Interviewer: A lysine juts from a helix of our target, a DUF4142 domain-containing protein from Pseudomonadota, amid alanines, leucines and more lysines. The target sequence is: MGATTAAPMGATSGAMPGKNMRADAGMLRDIAHANLAEIATGKLAAEKATNPKVKEFAQQMVDDHTKALDEVNQLAQTKDVKLPTEPDLKHKASMAKLKLMSGNTFDKSYVKNAGVGDHVATEKLLMKTQSTARDADVKALAGKMLPVVQGHLKHARELDGMVAAK

The starting minibinder, 67 residues long, is: MFEPIAFVERMVDRVASLPRHRRYEDEGGGDPDSLEGILRIILRVLAKFEDLLTPEERALLRRYLRR

The predicted pose of the binder on its target:
């Protein structure tokens, strides 16, 4: 059976309103997950960390990522994209691990994983979103968030060196 | 596969409520890249607190740790 049929390219009656957001929606959901994780983990660290600079960094993560999440939620609402309201399972597990720690061990793990590791992943995600998203507002959001995340990463690396030296 | 994350979260909350001398204080490090890797670390830590678990909870813990 060698049927070769070109798919019709003509107008589609009954086309869905709005833009095709399938790929961009996935990127928005991933960005939302990243912010939710930093907020939840930052709240834990603001309470449990013992190093004052780690506590201060954790509070900054809560504040900055809450603002970022608000912007992501607003954009998703205008694009009719459903977003998660809690961290993904991997980050829930990471938080459970952190809850078992205290003192310097807690501080080291928080800074290394949520500070450095997660921000490296988020930087990559935002760079990919900025370069590949089809929706101009999604691109602009990633472009706005990227320097903030890069600043967080620089700060986290400085803290990571400081807590590791102890 | 059952959902070990909910079990882990409950057991961690119980252990985290203990006096500091009973909590896990091992050296922190980088998390594994996978959910399964992180859960395995937690389950190994929880095994050190089996005296706090019911027989049913201990059986579940041992099931989750089996390879």

How do they meet?

Designer: That lysine is the target's Lys97, which forms a salt bridge with binder Asp31. Around it, the binder's first and third helices cover a nonpolar strip of target Leu89, Ala93, Ala96 and Leu100. All structures and binding outcomes here are computed estimates, not measurements.

Interviewer: With that design as the reference, what does the binder mutation Gly28Ala do?

Designer: It is predicted to weaken binding greatly. Gly28, in the second helix, only grazes target Thr105. The variant cannot be placed reliably on the target, so its contacts offer no explanation.

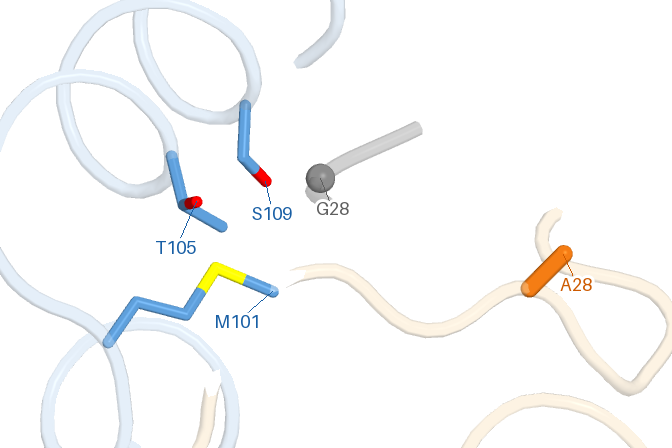
Gly28Ala is laid onto the earlier pose, with the old residue gray, the new one orange, and target Met101, Thr105 and Ser109 blue. The close-ups each come from a single predicted structure, whose polar contacts are dashed; the text counts only contacts that most of the models share.

Interviewer: What about Ile5Val, in the first helix?

Designer: That is computed to be favorable, and it becomes the reference. Isoleucine rests against target Leu89, Lys92 and Ala93, whereas valine, a carbon shorter, reaches only Leu89. Binder Ala16 also leaves target Lys99. These lost contacts don't explain the gain.

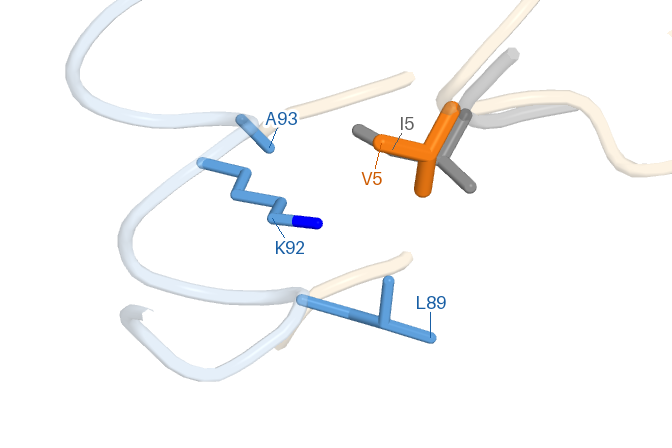
Ile5Val is shown beside target Leu89, Lys92 and Ala93.

Interviewer: And Gly29Ala with Leu35Val?

Designer: This variant is less likely to bind, by the model, so the reference stays. Position 29, in the second helix, gives up a faint touch on target Lys112. In the third helix, Val35 meets target Leu89 and Lys90 as leucine does, but binder Asp33 loses its backbone hydrogen bond to Lys90. That may be the cost, though neither mutation is isolated.

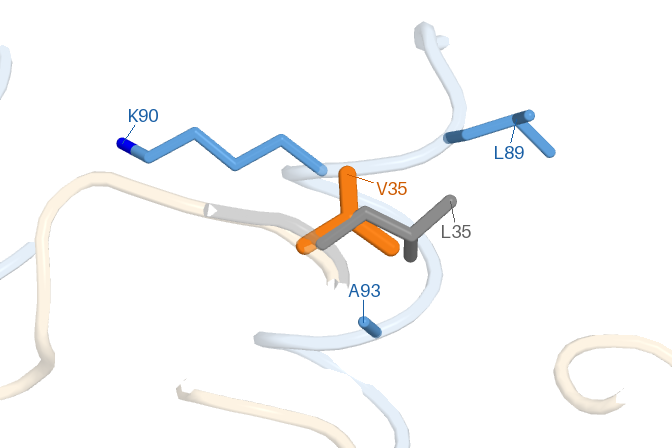
Leu35Val appears with target Leu89, Lys90 and Ala93.

Interviewer: Suppose Leu35Val comes with Val5Ala instead.

Designer: The pair is predicted to diminish binding sharply. Ala5 has no lasting hold on target Leu89, while Val35 keeps its neighbors. Binder Ala16 regains target Lys99, but the Asp33 bond disappears again, which hints that the shared Leu35Val disturbs that loop. Position 5 may suit a medium side chain, with alanine too short.

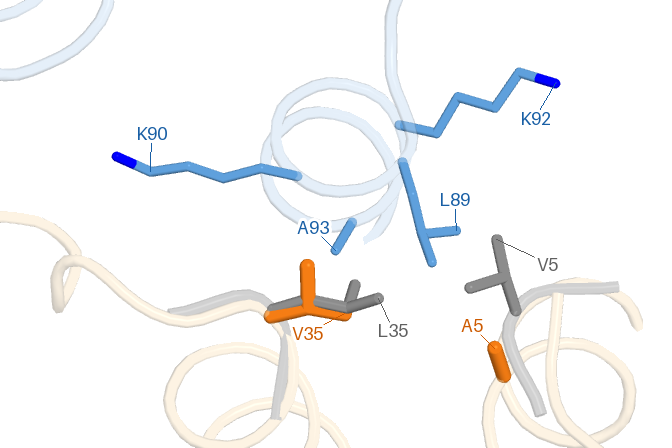
Leu35Val and Val5Ala are drawn with target Leu89, Lys90, Lys92 and Ala93.

Interviewer: What happens with Gly28Ala and Gly29Ala together?

Designer: They are predicted to boost binding greatly, and both join Val5 in the reference. The binder shifts on the target. Position 28, previously without a steady partner, now makes a backbone hydrogen bond to target Lys97 and leans on Met101. Position 29 moves from brushing target Lys112 to brushing Lys97, Met101 and Thr105. Meanwhile, binder Val15, Tyr24 and Asp31 let go of target Leu100, Met101 and Ser94, respectively.

Alanine favors a helix more than glycine does, so the pair may settle this stretch into a new shape. Each mutation also appears in an earlier losing variant, suggesting that they need each other, although those variants differ elsewhere too.

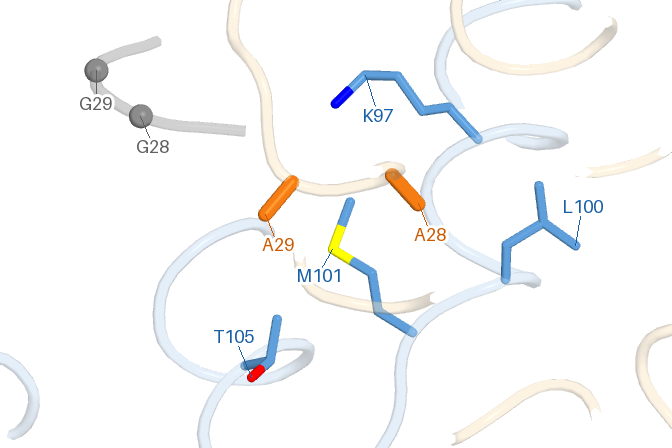
Gly28Ala and Gly29Ala are shown near target Lys97, Leu100, Met101 and Thr105, with the old binder laid onto the new pose.

Interviewer: How do Asp13Asn and Asp31Asn fare?

Designer: They are computed to be highly unfavorable. In the first helix, Asp13's salt bridge with target Lys99 becomes a hydrogen bond. In the loop, Asp31 has a salt bridge with target Lys112 and a hydrogen bond to Asn113, while Asn31 merely skims target Lys97 and Asn113. Asparagine keeps the size but drops the charge, so charge probably matters at one or both positions.

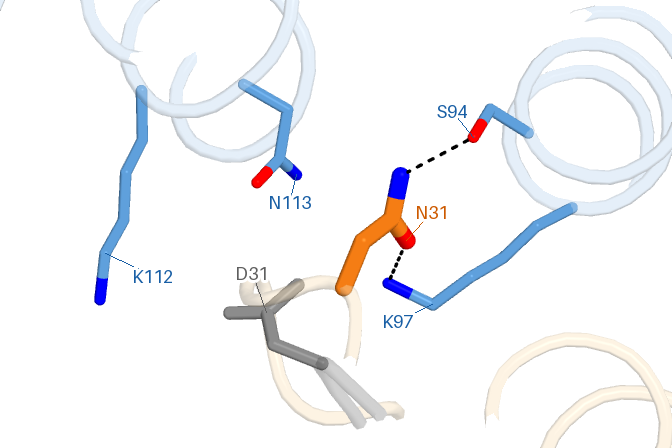
Asp31Asn is shown among target Ser94, Lys97, Lys112 and Asn113.

Interviewer: And His21Gln with Glu25Thr, both in the second helix?

Designer: That variant is predicted to destabilize the complex severely. In the reference, His21 lies against target Leu100, and Glu25 hydrogen-bonds to the backbone and side chain of target Ser102. Threonine may be too short to do the same, but no trustworthy pose emerges, and either mutation could be responsible.

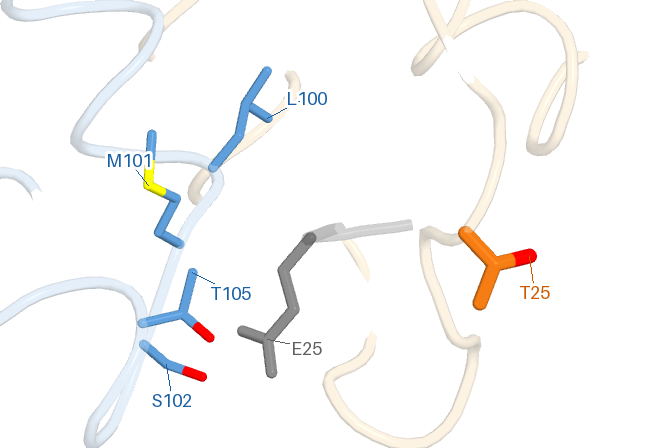
Glu25Thr is laid onto the earlier pose beside target Leu100, Met101, Ser102 and Thr105.

Interviewer: What of Glu9Asp with Ile42Glu?

Designer: By the model, it is far less likely to bind. Glu9, in the first helix, lies along target Lys92, and Ile42, in the third, nestles among target Ala96, Lys97 and Leu100. The variant's placement is uncertain. Burying a carboxylate in Ile42's largely nonpolar seat would plausibly be costly, but the pair doesn't separate that from shortening Glu9.

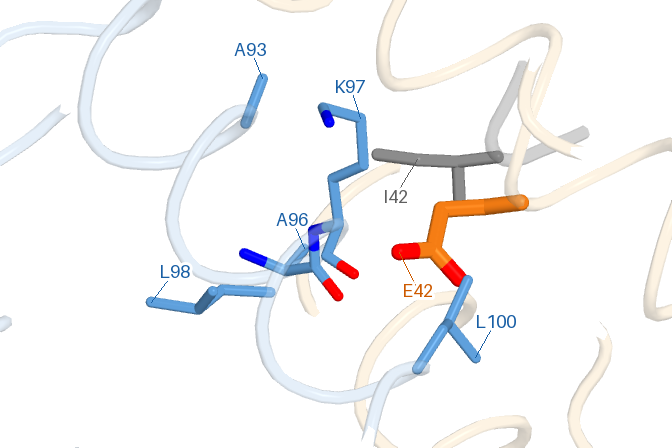
Ile42Glu is overlaid on the earlier pose with target Ala93, Ala96, Lys97 and Leu100.

Interviewer: How about His21Val with Arg67Gln?

Designer: This is predicted to strengthen binding, and both mutations carry forward. Val21 sits against target Leu100 as histidine does, and the binder's terminal residue 67 has no lasting contact in either form. A nonpolar valine may suit leucine better, or shedding a positive charge may help near so many lysines. Neither gets the credit alone.

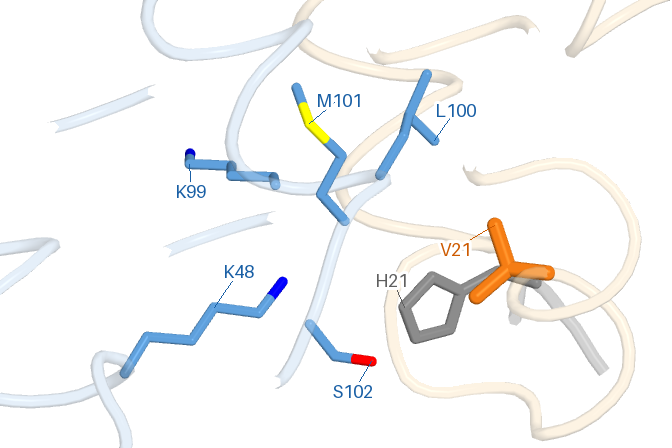
His21Val appears with target Lys48, Lys99, Leu100, Met101 and Ser102.

Interviewer: What does Glu9Asp do by itself?

Designer: It is predicted to weaken binding drastically. Glu9's contact with target Lys92 gives way to a complex with no dependable arrangement. The charge is unchanged, so reach or glutamate's greater liking for helices probably matters. It also means the earlier paired loss can't be pinned on Ile42Glu.

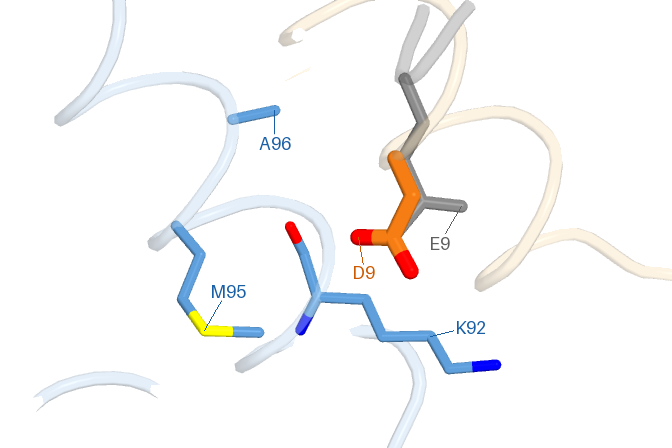
Glu9Asp is laid onto the earlier pose near target Lys92, Met95 and Ala96.

Interviewer: And Glu9Asn with Asp13Ser?

Designer: Together they are computed to be very unfavorable. The pose shifts, and Asn9 trades target Lys92 for packing and a hydrogen bond with Lys97. Ser13 loses the salt bridge to target Lys99, and binder Val5 comes off target Leu89. The new hydrogen bond apparently cannot repay the removal of acids facing a lysine-rich surface.

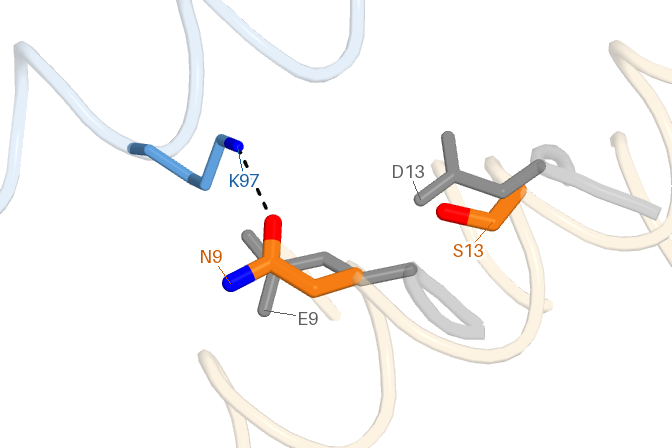
Glu9Asn and Asp13Ser are drawn with target Lys97, the old binder laid onto the new pose.

Interviewer: In the third helix, what about Ile38Glu with Ile42Asp?

Designer: They are predicted to destabilize the complex greatly. Ile38 covers target Lys90, Ala93 and Lys97, and Ile42 continues across target Ala96, Lys97 and Leu100. With the acids, the binder finds no convincing position. Lysine has a long hydrocarbon stem beneath its charge, and this stretch probably needs nonpolar partners for those stems.

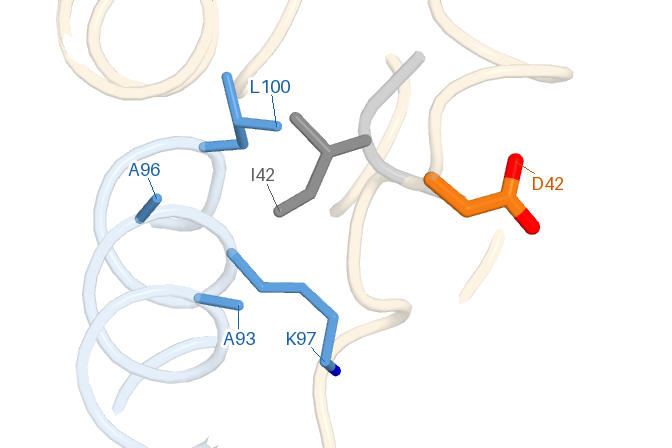
Ile42Asp is overlaid on the earlier pose among target Ala93, Ala96, Lys97 and Leu100.

Interviewer: What follows from Ala29Leu?

Designer: It is predicted to diminish binding. Alanine lightly touches target Lys97, Met101 and Thr105, but leucine finds no steady partner. Binder Asp31 gains a salt bridge with target Lys97, yet Val21 leaves target Leu100 and Glu25 loses its hydrogen bonds to target Ser102. The extra bulk may displace the second helix.

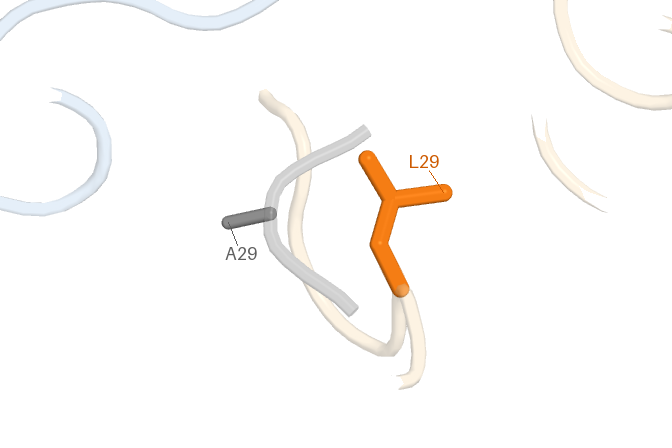
Ala29Leu is shown with the old binder laid onto the new pose.

Interviewer: And Asp13Thr with Arg22Ile?

Designer: That variant is much less likely to bind, by the model. Thr13 loses the salt bridge to target Lys99, and position 22, in the second helix, loses a glancing contact with target Ser102. The binder shifts, again parting Val21 from target Leu100 and breaking Glu25's bonds to Ser102. Every replacement of Asp13 so far accompanies a large loss, which suggests its bridge matters, though none comes alone.

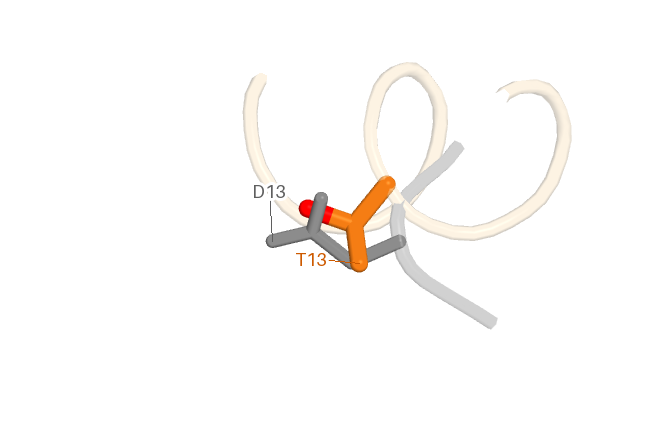
Asp13Thr is drawn with the old binder superimposed on the new pose.

Interviewer: How does Arg22Asp with Leu35Ser compare?

Designer: It is computed to be strongly unfavorable. Asp22 gains a hydrogen bond to target Ser102, and Ser35 touches target Leu89 and Lys90, where leucine meets only Leu89. Binder Leu39 picks up target Ala93, while binder Ile41 leaves target Lys97. These contacts don't readily explain so large a drop, though small, polar serine may cover Leu89 poorly.

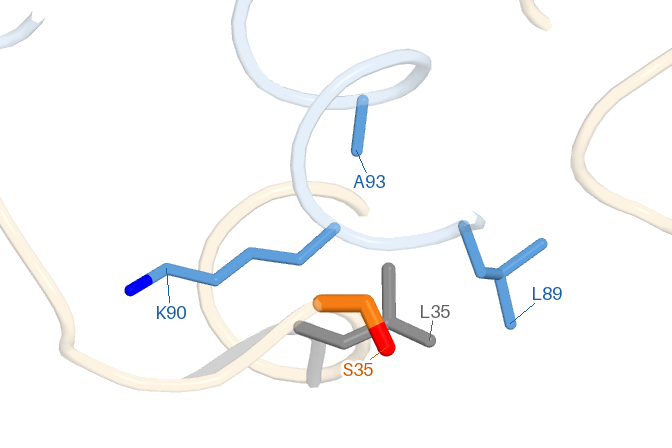
Leu35Ser appears beside target Leu89, Lys90 and Ala93.

Interviewer: What about Glu25Gln?

Designer: It is predicted to weaken binding substantially. Glutamine keeps the contact with target Met101 and the hydrogen bond to Ser102's backbone, and adds target Thr105, but loses the bond to Ser102's side chain. Since the shapes are so similar, the charged carboxylate seems the better acceptor for this target loop.

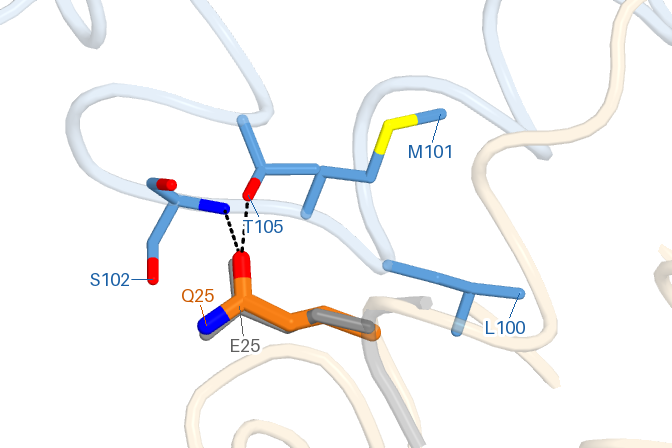
Glu25Gln is shown with target Leu100, Met101, Ser102 and Thr105.

Interviewer: Which design comes out best overall?

Designer: The one carrying Ile5Val, His21Val, Gly28Ala, Gly29Ala and Arg67Gln. By the model, it is far more likely to bind than the start, and its interface is predicted with confidence. Its sequence is: MFEPVAFVERMVDRVASLPRVRRYEDEAAGDPDSLEGILRIILRVLAKFEDLLTPEERALLRRYLRQ

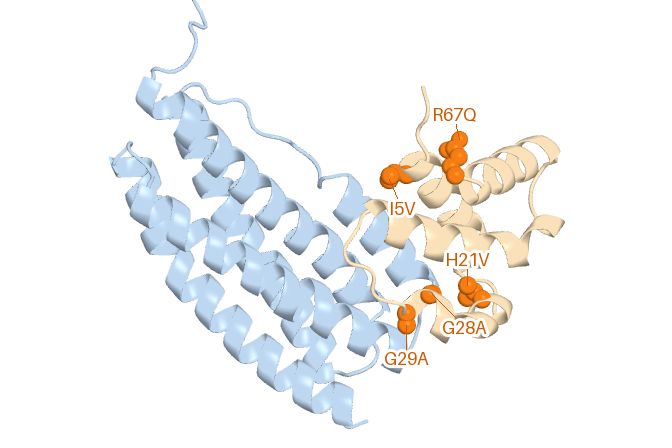
The whole final complex shows the target in pale blue and the binder in pale orange, with side chains that differ from the start as orange spheres.

Interviewer: So what does this target want from a binder?

Designer: The predictions favor a nonpolar center bordered by acids. Binder Val5 and Leu35 cover target Leu89, while binder Val12, Val21, Ile38, Ile41, Ile42 and Val45 cover the helix through target Leu100, though positions 12, 41 and 45 are never varied. At the border, they favor Glu9 against target Lys92, Asp13 at target Lys99, Glu25 at target Ser102, and Asp31 at target Lys112 and Asn113. The evidence is cleanest for the glutamates, each changed alone. Alanines at 28 and 29 are favored as a pair, in a pose where the binder's backbone hydrogen-bonds to target Lys97.

The predictions argue against shortening Glu9, neutralizing Glu25 or putting a bulky leucine at 29. From paired mutations, they also caution against removing the aspartates at 13 and 31, shrinking Val5 or Leu35, and placing acids at 38 and 42, however close the target's lysines lie.